# Editing a minibinder against a yeast 4'-phosphopantetheinyl transferase

The target is a 4'-phosphopantetheinyl transferase domain-containing protein from Saccharomycetales, possibly a single domain of it: MSRIRGLGTDILHVSRIEKIFKRGPEPFSISKHVTKLAERVLNPHKELPVFQDYRNQNTDSGFRECVRLFATSWASKEAVYKCLDPAEQRKFSMAHWYKQNDQHGRPFIIGPQYSKIHPMDKFLLSVSHDADLVTATVIRSEDGDPISGLSEAGIRQTTP

The starting design is an 80-residue minibinder: MRKAERFFGDFEFDFEEYLEEYEEYVRERGEEARREGLREFLLEAMRRQIARKGLNPPRAILLEGEVKAAIEQFLSEKFS

Co-folded model of the target and the binder:
Amino acid sequence: MSRIRGLGTDILHVSRIEKIFKRGPEPFSISKHVTKLAERVLNPHKELPVFQDYRNQNTDSGFRECVRLFATSWASKEAVYKCLDPAEQRKFSMAHWYKQNDQHGRPFIIGPQYSKIHPMDKFLLSVSHDADLVTATVIRSEDGDPISGLSEAGIRQTTP
Amino acid sequence: MRKAERFFGDFEFDFEEYLEEYEEYVRERGEEARREGLREFLLEAMRRQIARKGLNPPRAILLEGEVKAAIEQFLSEKFS
Repeated sequence: MSRIRGLGTDILHVSRIEKIFKRGPEPFSISKHVTKLAERVLNPHKELPVFQDYRNQNTDSGFRECVRLFATSWASKEAVYKCLDPAEQRKFSMAHWYKQNDQHGRPFIIGPQYSKIHPMDKFLLSVSHDADLVTATVIRSEDGDPISGLSEAGIRQTTP
Repeated sequence: MRKAERFFGDFEFDFEEYLEEYEEYVRERGEEARREGLREFLLEAMRRQIARKGLNPPRAILLEGEVKAAIEQFLSEKFS
């Protein structure tokens, strides 16, 4: 039996990410502030290499893919943050998490370090896009106690 | 006239006001305004203002990124 332990949602204007990426004296393709921001948000193994491949295209299409990847990853991770207990929120790092799509195109989000500590926790992710908006919704569920079904059948207040 | 720029989450940052403060600060010390000195002055002001907002870390990081980019743009315009 799974129990809902948290719910998080976030909404973001994609054009805000575009403006951030274009801001500053350097062009997007070589901007140091974009590099540093991407490193703080994107997973270095699963997300940052894909971002950099799009960025290196040095095209309008590559730029748009960078914006979509970053916006979606950020919104999903903000939603994850909102699902966490305070102890885990205090040590949260966006770069430790990554979002991908499964073979059916469904998004999922994983924090490998988190999962080692909380193996019974699962994160359900849904992402929607409409025009300039991205929204992400995350549910944190915890798989049930394997023995929980026995406790109520045998326990009662019979002594005092 | 108000010159503050608005950022993510309705955060406002008044670059010209901080420039005036920085210029007074260096004048009182007998120093000259320099690009790197102004950068650090603006970054410190940014950190103080963002800290007061009490934002979730992901939101603070995104806001910092936006303001830092604007700081570099402002410096380029003032010291080109």

The site on the target is mostly helical. It includes hydrophobic residues such as Ile20, Trp74, Tyr81, Phe92 and Met94, the acidic Asp10 and Glu78, and the basic Arg16, Lys19, Lys36, Arg40 and Lys82. His33 and a loop carrying Arg23, Gly24 and Pro25 also belong to it. The binder meets this surface mainly with its third helix and the loop just before it.

All structures and outcomes described here are computed, and none has been measured in an experiment. Each trial makes one edit to the working design, meaning the best binder so far, and is compared with it.

## Trial 1: Asn56 to Leu

Binder Asn56, just before the third helix, hydrogen-bonds to target Glu78 and rests against target Tyr81. What happens when it becomes Leu?

Prediction: The modelled interface deteriorates sharply, and the binder can no longer be placed reliably. Leucine is similar in size but its side chain cannot form hydrogen bonds, which suggests that the polar link to Glu78 matters.

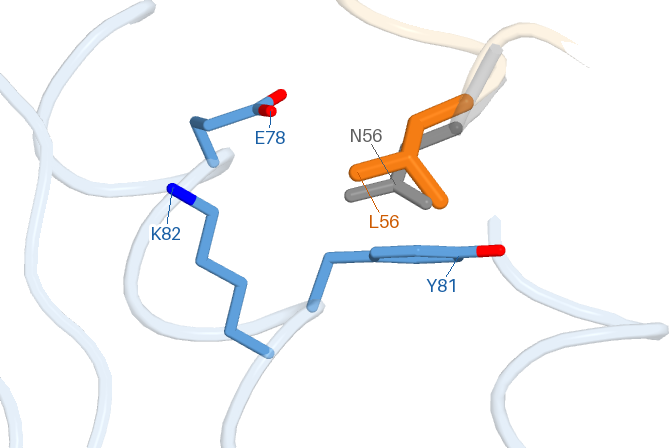
Asn56 to Leu, with the old side chain in gray, the new one in orange, and target Glu78, Tyr81 and Lys82 in blue. Each close-up shows one of several predicted models, with close polar atoms joined by dashes; only those that persist from model to model count as bonds in the text.

## Trial 2: Ile61 to Ala

Binder Ile61, early in the third helix, lies against target Arg40 and Met94. How does Ala fare in its place?

Prediction: The edit is strongly disfavored by the calculation, which finds no dependable arrangement for the complex. Alanine's methyl group is probably too short to cover the surface that isoleucine buries.

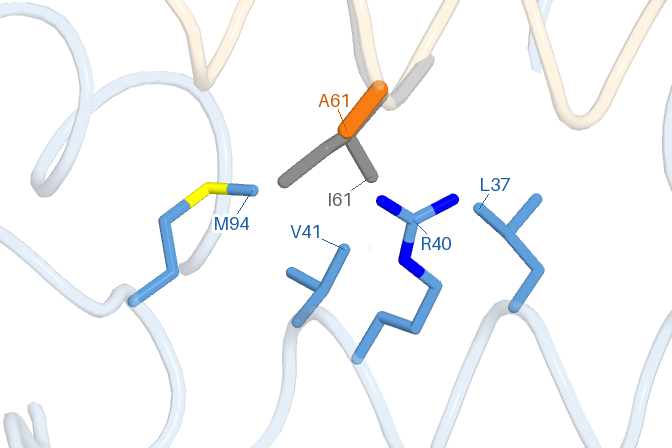
Ile61 to Ala, overlaid on the earlier design's pose, with target Leu37, Arg40, Val41 and Met94.

## Trial 3: Glu72 to Asn

Farther along the helix, binder Glu72 contacts Pro25 in the target's loop. What follows from changing it to Asn?

Prediction: The variant comes out far behind, with its position on the target uncertain. The proline contact alone does not explain this. Loss of negative charge, or asparagine's weaker tendency to form a helix, may contribute.

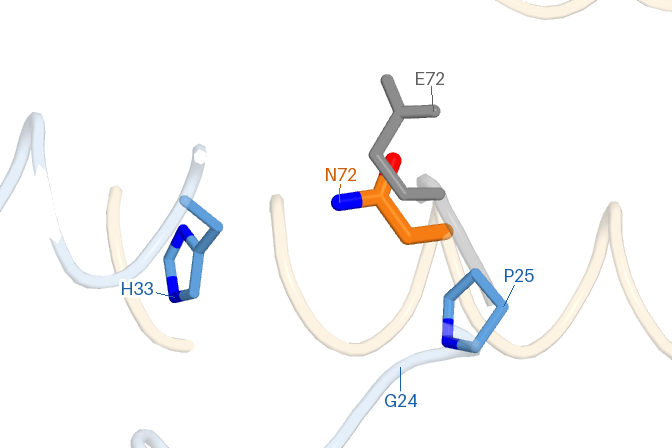
Glu72 to Asn, with target Gly24, Pro25 and His33.

## Trial 4: Glu66 to Arg

Binder Glu66, in mid-helix, forms a salt bridge with target Arg16 and touches target Ile20. What is the effect of Arg here?

Prediction: The calculation disfavors it heavily and yields no trustworthy binding geometry. The likely cause is that a positive side chain now faces Arg16, turning attraction into repulsion.

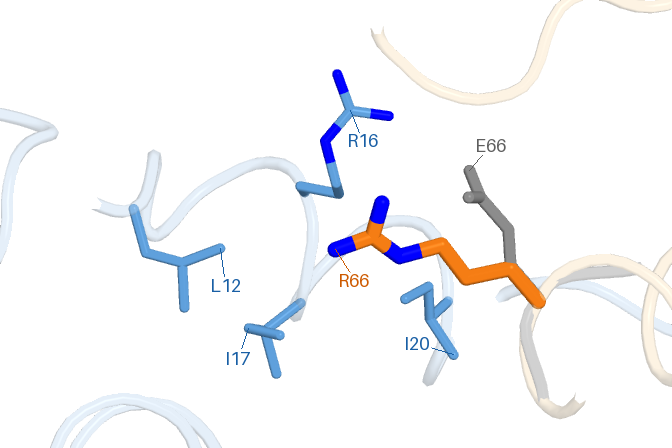
Glu66 to Arg, overlaid on the earlier design's pose, with target Leu12, Arg16, Ile17 and Ile20.

## Trial 5: Glu66 to Lys

What if binder Glu66, paired with target Arg16 and next to target Ile20, becomes Lys instead?

Prediction: This variant also falls far behind and has no reliable placement. Lysine is slimmer than arginine but also positive, so the shared outcome points to charge more than shape.

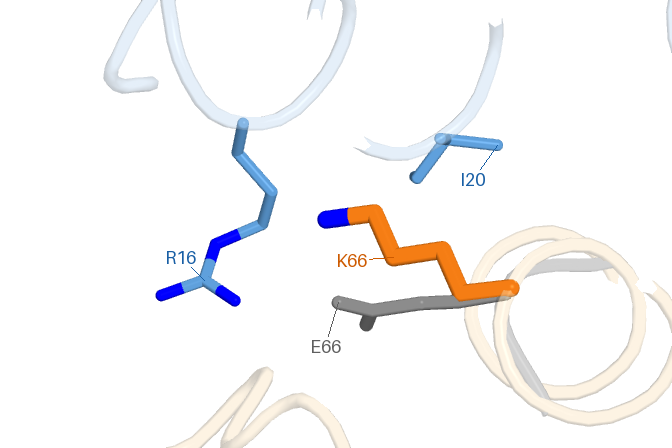
Glu66 to Lys, overlaid on the earlier design's pose, with target Arg16 and Ile20.

## Trial 6: Pro57 to Ile

Binder Pro57 begins the third helix and sits against target Tyr81. How does the interface respond to Ile?

Prediction: The modelled interface deteriorates greatly, leaving the new contacts uncertain. Hydrophobicity alone seems insufficient. Proline's ring may both fix the backbone at the start of the helix and fit the face of the tyrosine.

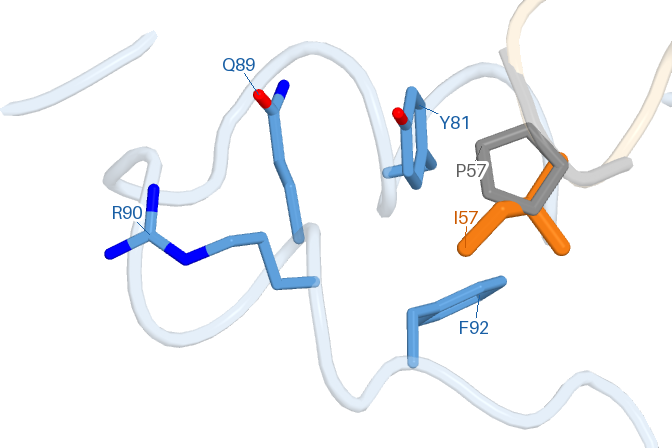
Pro57 to Ile, with target Tyr81, Gln89, Arg90 and Phe92.

## Trial 7: Lys68 to Glu

Binder Lys68, in the third helix, lies near target Arg40, which is also positive. What does changing it to Glu do?

Prediction: The modelled interface improves. Glu68 forms a salt bridge with target Lys36, and trading repulsion for attraction probably accounts for the gain.

Elsewhere, binder Ala70 meets target Arg23, and binder Arg47 comes near the like charge of Lys36. Binder Phe8 leaves target Arg16, while binder Arg59 loses its packing against target Glu78 and moves away from target Lys82. The edit is carried forward in the working design.

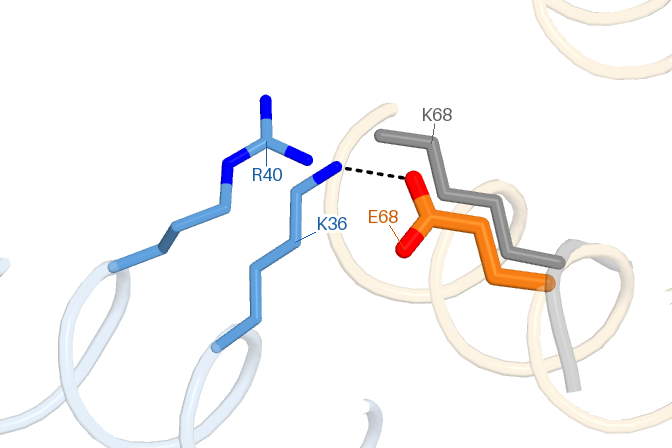
Lys68 to Glu, with target Lys36 and Arg40.

## Trial 8: Glu72 to Met

In the new working design, binder Glu72 only grazes target Pro25 and His33. How does Met compare?

Prediction: It comes out far behind. Met72 just brushes Pro25, and binder Ala70 loses its contact with target Arg23. These small shifts hardly explain so large an effect, but the glutamate's charge may be useful at a distance on this basic surface.

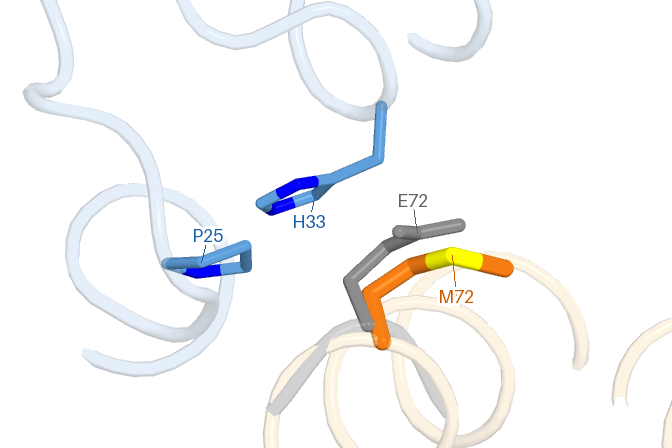
Glu72 to Met, with target Pro25 and His33.

## Trial 9: Leu62 to Ala

Binder Leu62, in the third helix, nestles among target Arg16, Ile17 and Trp74. What happens with Ala there?

Prediction: The calculation strongly disfavors the edit and cannot settle on a bound arrangement. Shortening the side chain presumably leaves a gap in the hydrophobic packing.

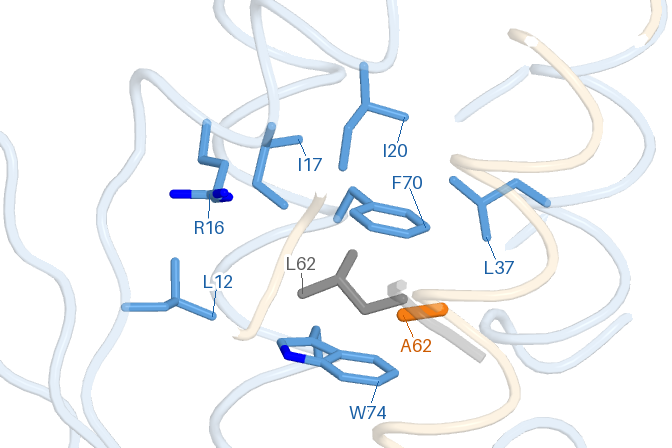
Leu62 to Ala, with target residues including Arg16, Ile17, Ile20, Phe70 and Trp74.

## Trial 10: Pro58 to Tyr

Near the start of the helix, binder Pro58 is surrounded by target Trp74, Glu78, Tyr81, Phe92 and Met94, and its backbone hydrogen-bonds to Trp74. What is the result of changing it to Tyr?

Prediction: A large deterioration of the modelled interface follows. Tyr58 keeps only the Phe92 contact. Binder Asn56 switches its hydrogen bond from Glu78 to Tyr81, binder Pro57 leaves Tyr81, and binder Arg59 loses its salt bridge with target Asp10. Although binder Ile61 and Leu62 gain some packing, tyrosine appears to fit the pocket poorly and to displace its neighbors.

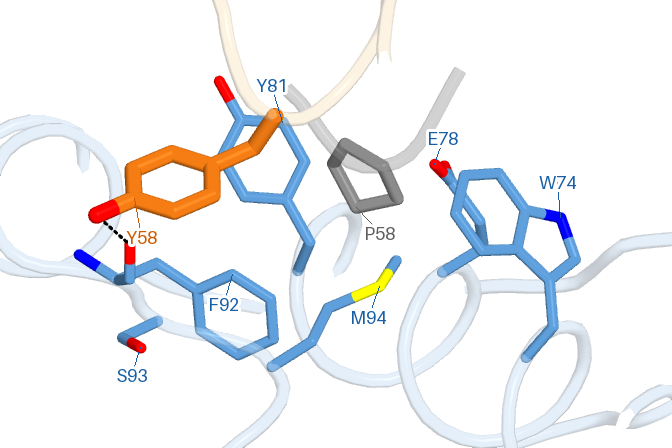
Pro58 to Tyr, with target Trp74, Glu78, Tyr81, Phe92, Ser93 and Met94.

## Trial 11: Glu66 to Arg

Binder Glu66 still forms its salt bridge with target Arg16 and lies against both that residue and target Ile20. How does the edit to Arg fare now that the binder carries Glu68?

Prediction: Again it lands far behind, without a credible pose. The added negative charge at binder position 68 apparently cannot make up for reversing the charge that faces Arg16.

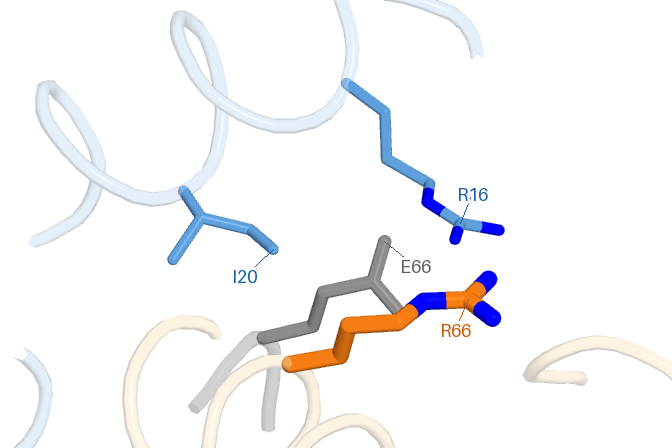
Glu66 to Arg, with target Arg16 and Ile20.

## Trial 12: Leu62 to Phe

What happens when binder Leu62, in contact with target Arg16, Ile17 and Trp74, becomes Phe?

Prediction: The edit is disfavored by a wide margin. Phe62 keeps those partners and adds target Ile20, and binder Glu68 gains a salt bridge with target Arg40. Among other shifts, however, packing is lost between binder Pro58 and Trp74 and between binder Glu66 and Arg16. The ring may push its neighbors out of place. Together with the alanine result, this suggests that the space suits leucine's size and shape.

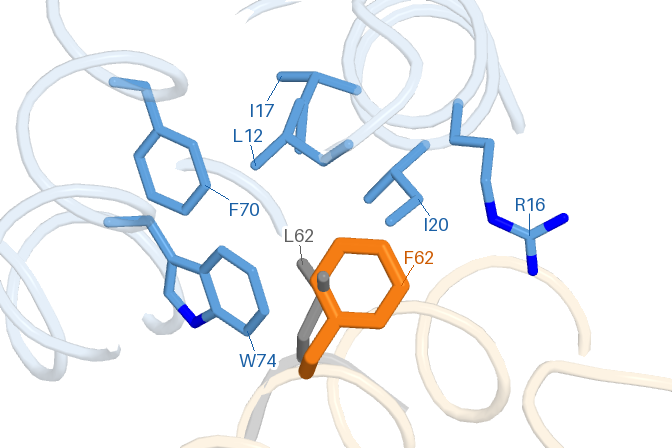
Leu62 to Phe, with target Leu12, Arg16, Ile17, Ile20, Phe70 and Trp74.

## Trial 13: Glu72 to Phe

Binder Glu72 makes only glancing contact with target Pro25 and His33. What does Phe do in its place?

Prediction: The variant comes out behind, though by less than Met. Phe72 lies against His33, binder Phe8 returns to target Arg16, and binder Arg59 draws closer to target Glu78 and the like-charged Lys82. The added packing may partly offset the loss of negative charge, a loss shared by the Asn and Met edits.

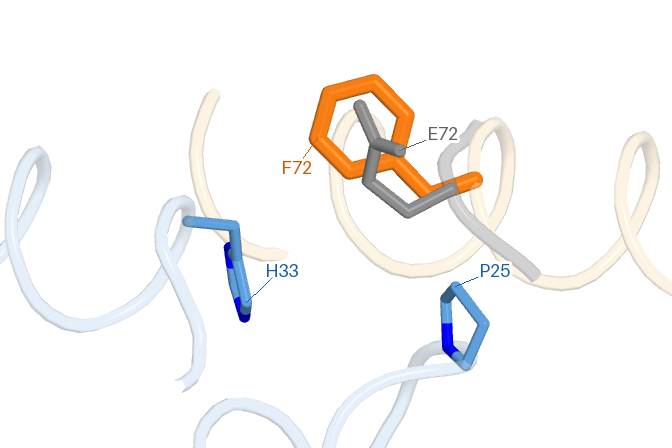
Glu72 to Phe, with target Pro25 and His33.

## Trial 14: Pro58 to Phe

Binder Pro58 occupies the pocket of target Trp74, Glu78, Tyr81, Phe92 and Met94, with a backbone hydrogen bond to Trp74. How does Phe fare there?

Prediction: The modelled interface deteriorates, less severely than with Tyr. Phe58 touches all the same residues plus target Lys77, but the hydrogen bond is gone. Packing is also lost between binder Asn56 and Tyr81 and between binder Arg59 and Trp74, while binder Phe8, Ile61 and Leu62 gain contacts. The pocket seems to accept a ring more readily without the hydroxyl, yet to prefer proline's compact shape and backbone geometry.

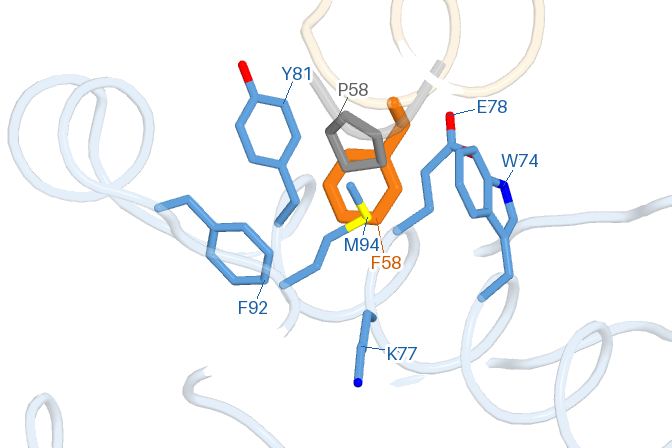
Pro58 to Phe, with target Trp74, Lys77, Glu78, Tyr81, Phe92 and Met94.

## Trial 15: Gln73 to Asp

Late in the third helix, binder Gln73 touches target Gly24 and hydrogen-bonds to its backbone. What follows from changing it to Asp?

Prediction: This variant comes out ahead. Asp73 retains a hydrogen bond to the Gly24 backbone and now lies against target Arg23, forming a salt bridge that probably explains the gain. Meanwhile, binder Glu72 settles against target His33, binder Leu62 loses contact with target Ile17, and binder Arg59 nears target Lys82. Asp73 joins Glu68 in the working design.

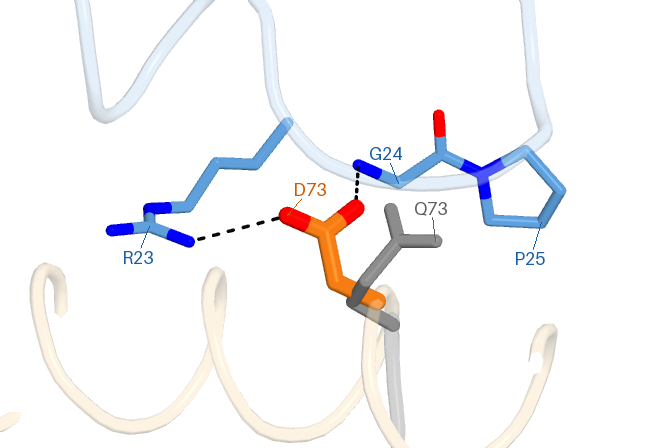
Gln73 to Asp, with target Arg23, Gly24 and Pro25.

## Trial 16: Glu68 to Arg

Binder Glu68 rests against target Lys36 and forms a salt bridge with it. What is the effect of Arg at this position?

Prediction: The calculation disfavors it. Arg68 touches target His33 and Lys36, but like charges replace the salt bridge, and binder Glu72 loses its packing against His33. With both Lys and Arg behind Glu, this position appears to prefer negative charge.

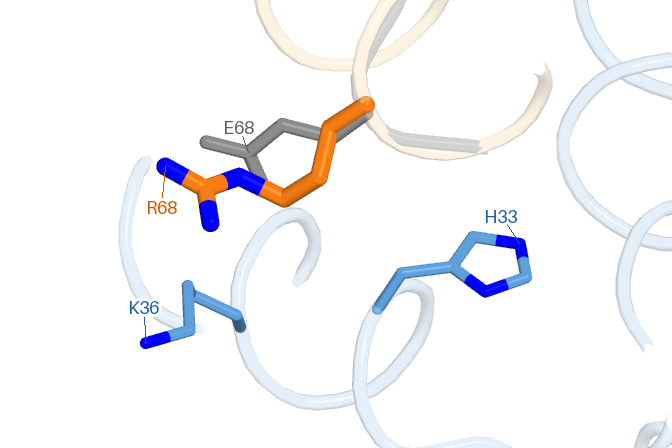
Glu68 to Arg, with target His33 and Lys36.

## The resulting design

The best design combines Lys68 to Glu with Gln73 to Asp. It comes out far ahead of the start in the prediction, and its interface is modelled with confidence.

Its sequence is: MRKAERFFGDFEFDFEEYLEEYEEYVRERGEEARREGLREFLLEAMRRQIARKGLNPPRAILLEGEVEAAIEDFLSEKFS

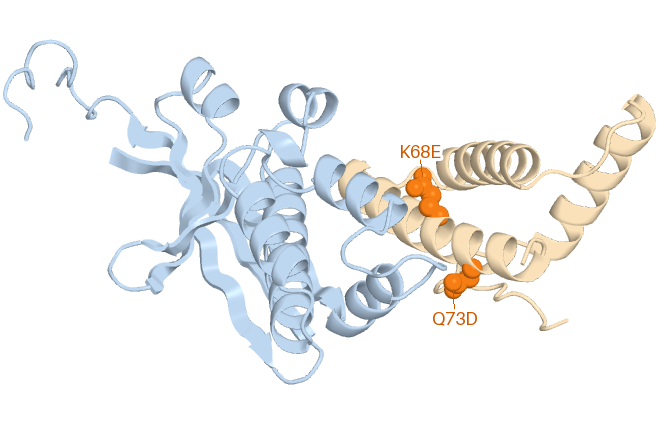
The whole final complex, with the target in pale blue, the binder in pale orange, and the edited binder side chains Glu68 and Asp73 as orange spheres.

## What this target wants from a binder

The predictions favor a close fit where the binder's third helix begins. A polar Asn56 bonds to target Glu78, Pro57 meets target Tyr81, and a compact Pro58 fills the pocket lined by target Trp74, Phe92 and Met94. Binder positions 61 and 62 suit branched hydrophobic side chains, Ile and Leu respectively.

Farther along, they favor acidic side chains facing the target's basic residues: binder Glu66 with target Arg16, binder Glu68 with target Lys36, and binder Asp73 with target Arg23. Binder Glu72 is preferred over every replacement tried, despite its modest contacts. The model also pairs binder Arg59 with target Asp10 and Glu78, binder Glu64 with target Arg40, and binder Glu5 with target Lys19 and Arg23, though no trial tests these positions.

On the binder, the predictions argue against positive charge at 66 or 68, removing the acid at 72, and giving up Asn56 or either of the prolines that follow it. They also disfavor shrinking 61 or 62 to alanine and placing aromatic rings at 58 or 62, even when the ring touches more of the target.